# Fitting a helical minibinder to RsfS

The binding site on RsfS, the bacterial ribosomal silencing factor, poses a problem of mixed chemistry. Aromatic and aliphatic side chains from a sheet, a helical stretch and nearby loops lie beside charged groups and serines. A binder has to cover the nonpolar surface without stranding polar groups away from water.

The target sequence is: MEMSAEKLVQLIAQRVYDRKGFNIMAIDVREVSSITDFLLIAEGNIERHVVAISEDIQDCMREIGEKPFRVEGRENGDWLVLDYLNIMIHLFIPEMREKYQLEKLWSNGKIVDLHIETDKSKSNAI

The starting binder, a three-helix design of 64 residues, is: MSLKEKLIEYIEDFIEEGYPRVALHIAEAMKNQGLIEDGEFKELKKKLFKKLIKEIKEKEKKQN

The predicted pose of the binder on its target:
Amino acid sequence: MEMSAEKLVQLIAQRVYDRKGFNIMAIDVREVSSITDFLLIAEGNIERHVVAISEDIQDCMREIGEKPFRVEGRENGDWLVLDYLNIMIHLFIPEMREKYQLEKLWSNGKIVDLHIETDKSKSNAI
Amino acid sequence: MSLKEKLIEYIEDFIEEGYPRVALHIAEAMKNQGLIEDGEFKELKKKLFKKLIKEIKEKEKKQN
Repeated sequence: MEMSAEKLVQLIAQRVYDRKGFNIMAIDVREVSSITDFLLIAEGNIERHVVAISEDIQDCMREIGEKPFRVEGRENGDWLVLDYLNIMIHLFIPEMREKYQLEKLWSNGKIVDLHIETDKSKSNAI
Repeated sequence: MSLKEKLIEYIEDFIEEGYPRVALHIAEAMKNQGLIEDGEFKELKKKLFKKLIKEIKEKEKKQN
């Protein structure tokens, strides 16, 4: 059995948090969308941070054998999308997240309970 | 500017700049929220689907 989409969403959310991404939210849209199964939305501070988070997600996913169908962004890097087909990841700078409030479009979806480890229980040398 | 107008402008940017699946997902959600009508959604879907197929073919070509 392949790793479930729910487990992938957890992995991605943890990696976003580890890279100092914030306002991390995931929505199960299987009952309300024909396009994808899960939506993950998060923020980086500025465009470069959003890009760095996206690169780290791609590295993480590549290590487990997952390749994105498409990585796309606006020219300025203020909104990036990583599309893994059954998981669609939106990364914003705060201005863009607030302007569009994209997550409200799926208010009829189900919020995923994300279990992000917030303490650095492992060595704090890093 | 209304939320509908902002999101349609953004959908058009995705159509022009290159990712129809994101635009389709947003348009679908707008239809489900009543921000666009079924006819509007169907026209966007046709346009977006054609572009999606083109991008899939281009991605397969580049991977070879």

All structures and binding changes here are computed predictions, and none is an experimental observation. Each trial mutates the incumbent, the best design so far, and is compared with it. Mutations are always in the binder, and residues of RsfS are marked as the target's.

## Helix 1 and the edges of the site

Trial 1 changes Glu17 to Lys and Gln33 to Glu. Glu17 only grazes target Glu72, while Gln33 hydrogen-bonds to target Ser107 and the backbone of target Leu105. Predicted binding is about the same, so the starting design stays. Lys17 remains as marginal as the glutamate was, and Glu33 loses the hydrogen bonds. Either those bonds are worth little or the mutations offset each other.

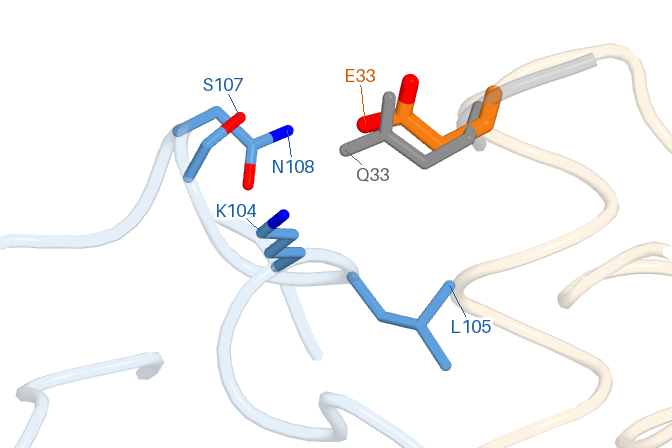
Gln33 to Glu near target Leu105 and Ser107, with the old side chain gray, the new one orange and target residues blue. Each close-up shows one of several predicted models, with close polar atoms joined by dashes; some don't hold up in repeat predictions, and the text doesn't count them.

Trial 2 changes Leu3 to Trp, Tyr10 to Val and Phe14 to Met. Tyr10 rests against target Trp79 and Tyr100, whereas Leu3 only brushes target Tyr100 and Phe14 hardly reaches target Trp79. The variant is predicted to bind more tightly and becomes the incumbent. Trp3 hydrogen-bonds to the backbone of target Tyr100 and lies against target Gln101, Lys104 and Leu105. Val10 keeps the tyrosine's partners, and the flexible Met14 settles onto target Trp79. Wider coverage by helix 1 plausibly helps, though no mutation can be credited alone.

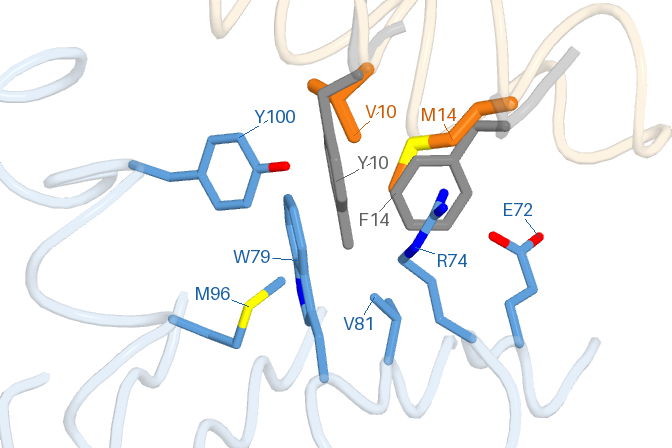
Tyr10 to Val and Phe14 to Met, with target Trp79 and Tyr100.

Trial 3 combines Tyr19 to Lys with Gln33 to Glu. Tyr19, in the loop before helix 2, lies against target Arg70 and Glu72; Gln33 still bonds to target Leu105 and Ser107. The pair ranks better, and both mutations are kept. Lys19 touches target Glu72, and Glu33 now hydrogen-bonds to the side chain and backbone of target Ser107. A positive charge may suit the acidic neighborhood of position 19, although no salt bridge is modelled and Glu33 could also contribute.

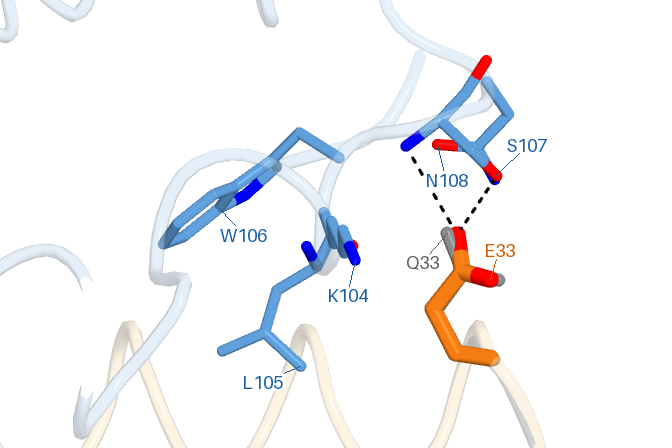
Gln33 to Glu, with target Leu105, Trp106 and Ser107.

## Helix 2 and its neighbors

Trial 4 returns Lys19 to Tyr and changes His25 to Leu. Lys19 contacts target Glu72. His25 sits against target Ile35, Leu39 and Trp106, hydrogen-bonding to that tryptophan and to target Ser33. The ranking is essentially unchanged, and neither mutation is adopted. Tyr19 regains target Arg70, while Leu25 keeps the nonpolar contacts without the hydrogen bonds. Both changes may be neutral, or a gain at one position may hide a loss at the other.

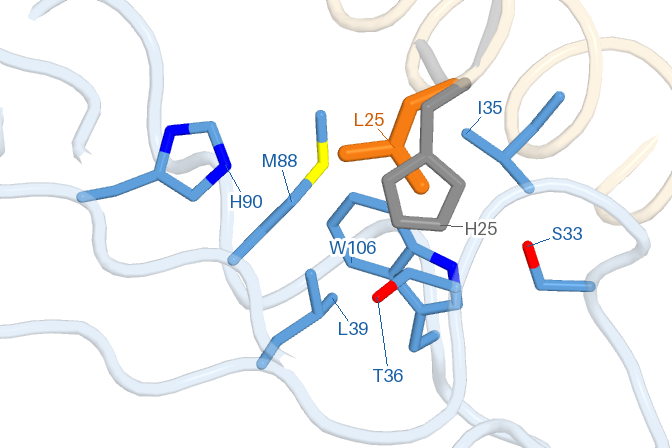
His25 to Leu among target Ser33, Ile35, Leu39 and Trp106.

Trial 5 changes Gly39 to Lys in helix 3, where the glycine has no lasting contact with RsfS. Predicted binding holds level and the incumbent stands. The lysine finds no partner either, which probably explains the indifference.

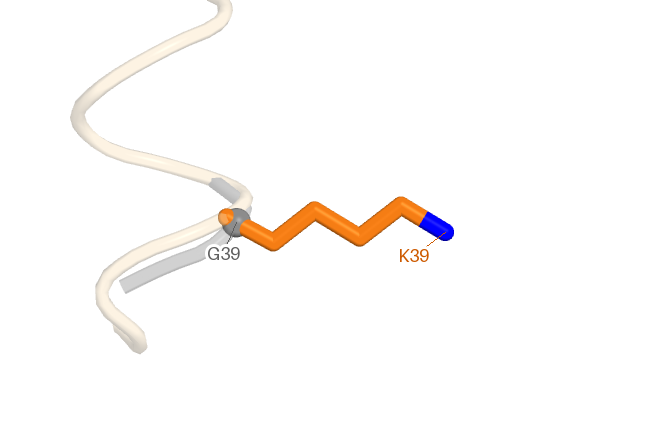
Gly39 to Lys, with no target residue near enough to draw.

Trial 6 changes Pro20 to Ala at the start of helix 2, where the proline just brushes target Arg70. Predicted binding is stronger, and Ala20 is carried forward. The alanine makes no steady contact with the target, so contacts do not explain the gain. Removing the proline ring may let the adjoining backbone settle more comfortably.

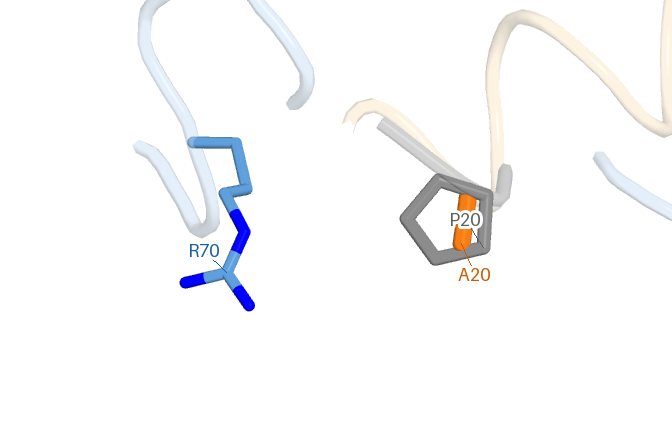
Pro20 to Ala near target Arg70.

## Facing the target's tryptophans

Trial 7 changes Lys6 to Gln, Met14 to Trp and Ala29 to Glu. Lys6 leans on target Lys99 and Tyr100, Met14 on target Trp79, and Ala29 on target Leu105 and Trp106. The design ranks far worse and is dropped. Each new residue keeps the old partners, but binder His25 and Glu28 lose their hydrogen bonds to target Ser33. Glu29 is a likely culprit, since it presses a carboxylate against nonpolar surface, though the bulk of Trp14 may also matter.

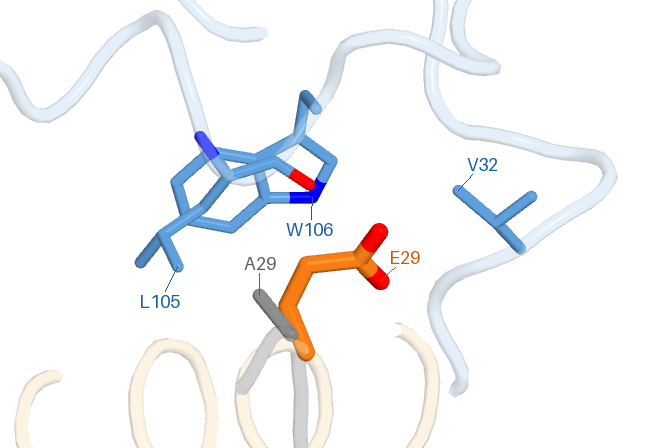
Ala29 to Glu, with target Val32, Leu105 and Trp106.

Trial 8 changes Met14 to His and Val22 to Phe, residues that rest on target Trp79 and Val81, respectively. This variant is predicted to bind more weakly and is set aside. His14 trades the tryptophan for a hydrogen bond to target Glu72, and Phe22 spreads across target Glu72, Trp79 and Val81. Elsewhere, binder Leu7 loses target Tyr100 and binder Arg21 loses target Met88. The larger ring may crowd the interface, or the histidine may be a poor exchange for nonpolar packing.

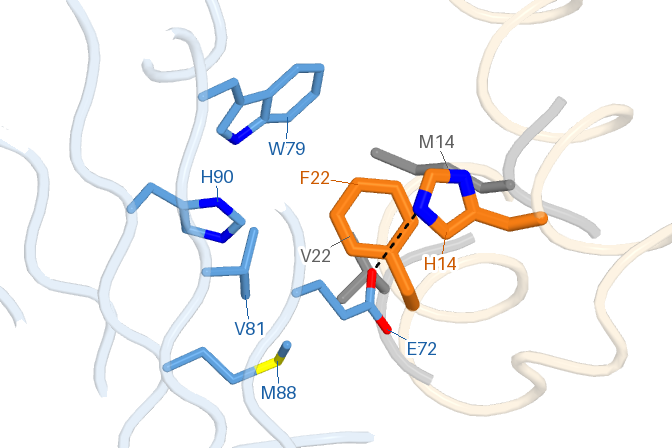
Val22 to Phe and Met14 to His, with target Glu72, Trp79 and Val81.

Trial 9 changes Ala29 to Asn and Leu35 to Ile. Ala29 nestles against target Leu105 and Trp106, while Leu35 only skims that leucine. Predicted binding is much weaker, so the incumbent remains. Ile35 stays peripheral. Asn29 hydrogen-bonds to target Asn108 and the backbone of target Leu105, and binder Glu33 shifts toward target Asn108. Together with trial 7, this suggests that position 29 has little room for a larger, polar group, even one that finds hydrogen bonds.

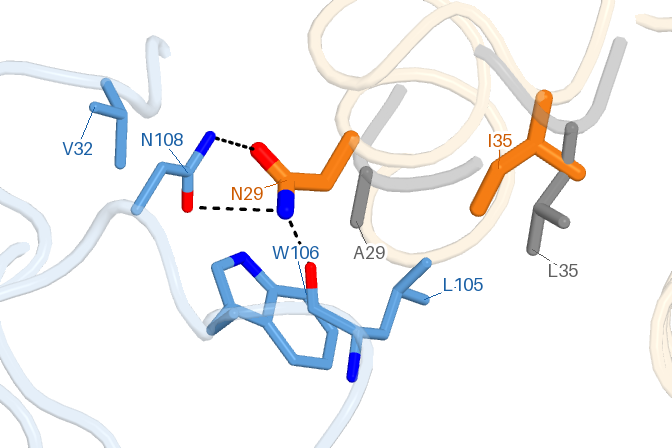
Ala29 to Asn and Leu35 to Ile, with target Leu105, Trp106 and Asn108.

## Around the rim

Trial 10 changes Trp3 to Thr and Asn32 to His. Trp3 covers target Lys104 and Leu105 and bonds to the backbone of target Tyr100; Asn32 bonds to the backbone of target Val32. The pair ranks far worse and is discarded. Thr3 has no stable target contact, and His32 touches the valine without a hydrogen bond. Losing the broad indole surface is probably costly, but the change at position 32 may share the blame.

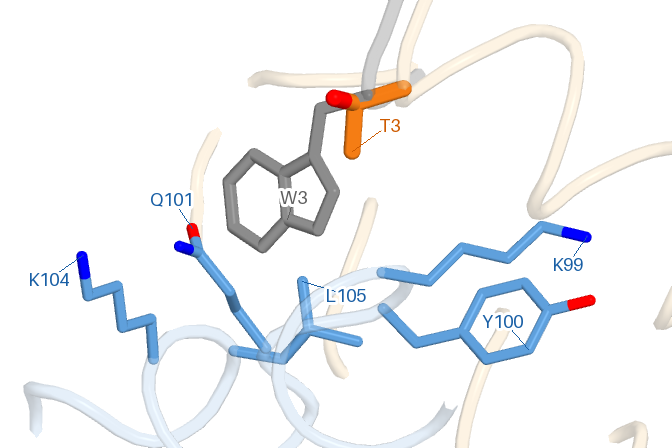
Trp3 to Thr, with target Tyr100, Gln101, Lys104 and Leu105.

Trial 11 changes Gly18 to Gln and Asn32 to Leu. The loop glycine scarcely meets target Glu72, and Asn32 has its backbone bond to target Val32. Predicted binding is weaker, and neither mutation is kept. Gln18 gains no firm contact, while Leu32 merely rests on the valine. The missing hydrogen bond, shared with trial 10, is one possible cause. Another is that the turn needs backbone angles that glycine adopts most easily.

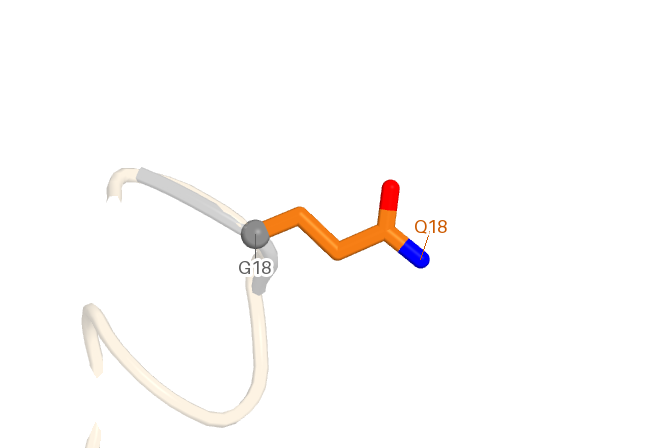
Gly18 to Gln, with no target residue within drawing range.

## Along the face of helix 2

Trial 12 changes Glu28 to Asn. The glutamate hydrogen-bonds to target Ser33 and Ser34, including the backbone of the latter. The variant ranks about level with the incumbent, which stays. The shorter Asn28 keeps no steady contact, so those bonds apparently add little, perhaps because water serves the serines equally well.

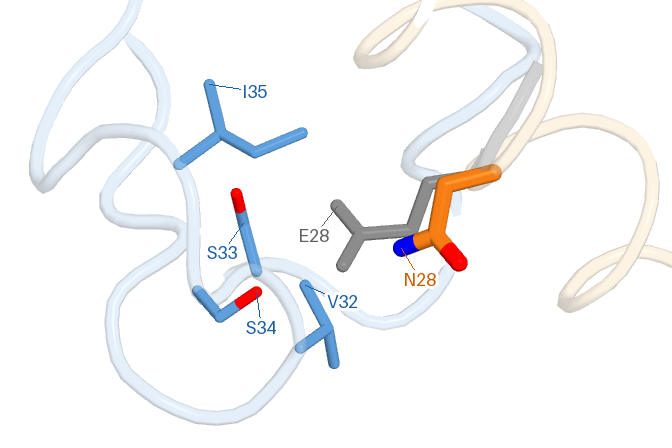
Glu28 to Asn beside target Ser33 and Ser34.

Trial 13 changes Leu24 to Phe and Ile26 to Glu. Leu24 touches target Ile35, and Ile26 fits against target Trp79 and Leu102. The design ranks far worse and is not retained. No reliable bound arrangement emerges, so new contacts cannot be described. Burying a charge in the nonpolar space of Ile26 is the likeliest problem, though Phe24 is not tested separately.

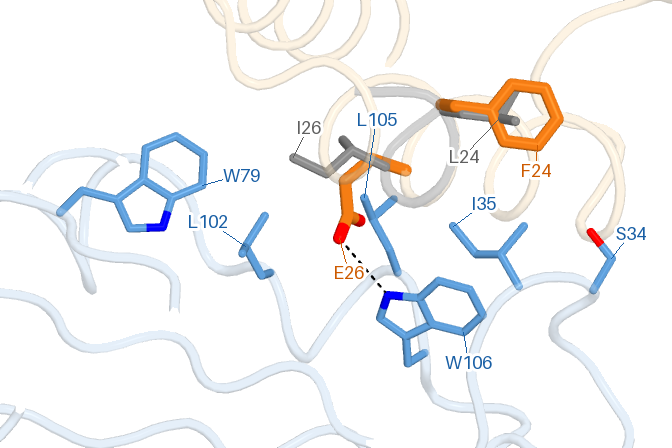
Ile26 to Glu and Leu24 to Phe, with target Ile35, Trp79 and Leu102.

Trial 14 changes Glu28 to Met, again replacing the partner of target Ser33 and Ser34. Predicted binding shows no clear change, and Glu28 stays. Met28 leans on target Ile35 instead, and binder Asn32 loses its bond to target Val32. Position 28 seems tolerant of quite different chemistry, and the Asn32 bond may not be essential either.

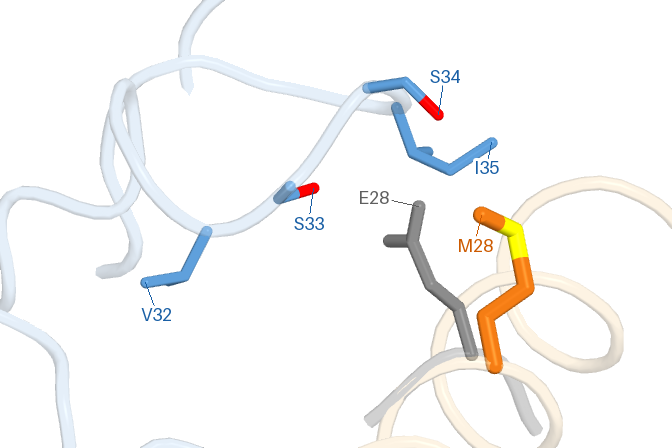
Glu28 to Met, with target Ser33, Ser34 and Ile35.

Trial 15 pairs His25 to Leu with Leu35 to Val. His25 bonds to target Ser33 and Trp106 amid target Ile35 and Leu39, while Leu35 has only a glancing contact with target Leu105. The variant is predicted to bind more tightly and takes over as the incumbent. Leu25 fills the space among target Ile35, Leu39, Met88 and Trp106, and Val35 remains marginal. An aliphatic side chain plausibly suits this greasy pocket. In trial 4, restoring Tyr19 may have masked that benefit, although Val35 could instead be helping here.

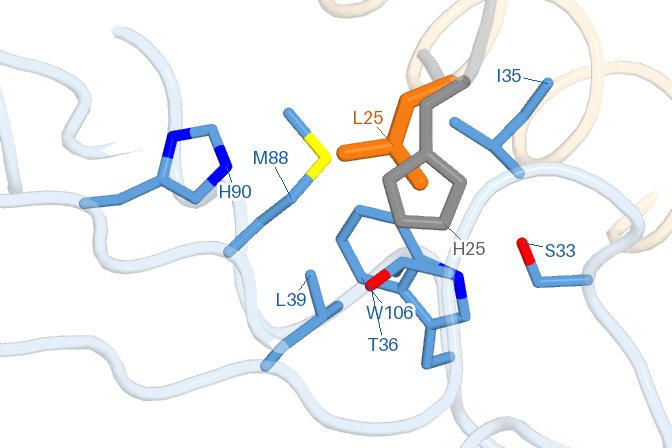
His25 to Leu among target Ile35, Leu39, Met88 and Trp106.

## Helix 1 and the loop that follows it

Trial 16 changes Glu9 to Asp and Lys19 to Asp. Glu9 has no regular target partner, and Lys19 lies against target Glu72. Predicted binding is weaker, leaving the incumbent in place. Asp9 stays out of contact. Asp19 touches target Arg70 and Glu72 and comes close to target Asp83, so repulsion between carboxylates is a reasonable explanation.

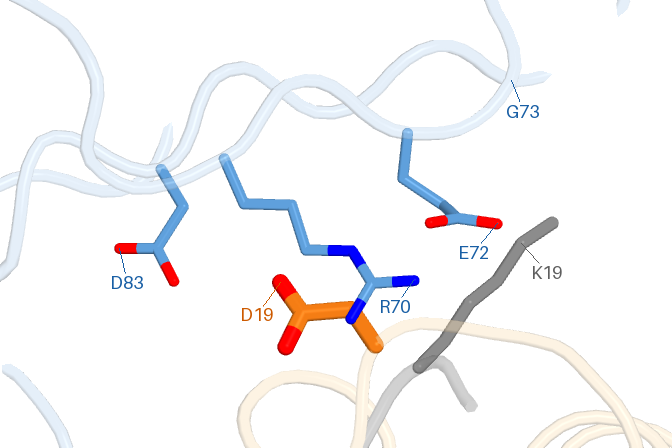
Lys19 to Asp, with target Arg70, Glu72 and Asp83.

Trial 17 changes Lys6 to Arg, Lys19 to Asp and Glu55 to Tyr. Lys6 rests on target Tyr100, Lys19 on target Glu72, and Glu55 makes no steady contact. The combination ranks worse and is dropped. Arg6 adds a hydrogen bond to the backbone of target Lys99, Tyr55 finds no partner, and Asp19 sits near the like charge of target Glu72. The acid at position 19, common to this trial and the previous one, is the leading suspect.

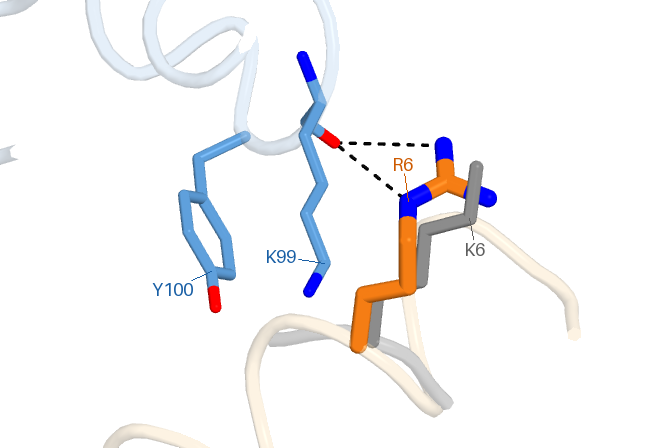
Lys6 to Arg beside target Lys99 and Tyr100.

Trial 18 changes Ser2 to Thr and Val10 to Ala. Ser2 has no persistent target contact, while Val10 touches target Trp79 and Tyr100. The ranking barely moves, and the incumbent is retained. Thr2 adds no contact, and Ala10 keeps only the tyrosine. Bulk at position 10 appears dispensable, perhaps because binder Met14 and Ile26 also cover the tryptophan.

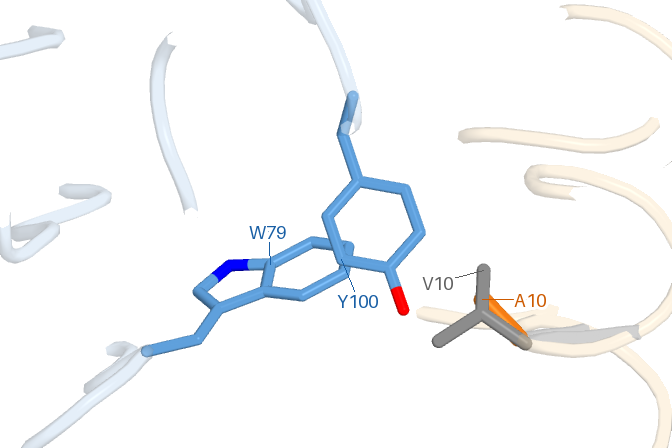
Val10 to Ala, with target Trp79 and Tyr100.

## What RsfS asks of a binder

The best design overall comes from trial 15 and ranks far better than the start, with a confidently predicted interface. It carries the new residues Trp3, Val10, Met14, Lys19, Ala20, Leu25, Glu33 and Val35.

Its sequence is: MSWKEKLIEVIEDMIEEGKARVALLIAEAMKNEGVIEDGEFKELKKKLFKKLIKEIKEKEKKQN

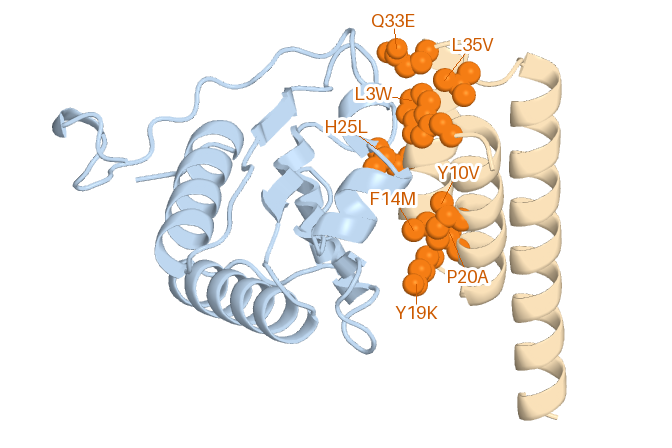
The final complex, with the target pale blue, the binder pale orange and side chains that differ from the start as orange spheres.

The predictions favor a nonpolar face on helix 2: Val22 on target Val81, Leu25 in the pocket beside target Met88 and Trp106, Ile26 against target Trp79 and Leu102, and a small Ala29 against target Leu105 and Trp106. On helix 1, they favor a large aromatic at position 3 near target Lys104 and Leu105, and a flexible hydrophobe at position 14 on target Trp79. Most of these preferences are inferred from combined mutations.

Around this core, the favored design has Gly18, Lys19 and Ala20 at the turn, with Asn32 and Glu33 bonding to target loops. Binder Arg21 forms a salt bridge with target Asp83 and bonds to the backbones of target Ile35 and Leu85, but no trial tests it. Binder positions 10, 28 and 39 look permissive.

The predictions argue against a charge at position 26, larger polar residues at 29, an acid at 19, shrinking Trp3 and, less certainly, enlarging Val22. Overall they favor snug nonpolar packing and compatible charge over extra hydrogen bonds at the rim.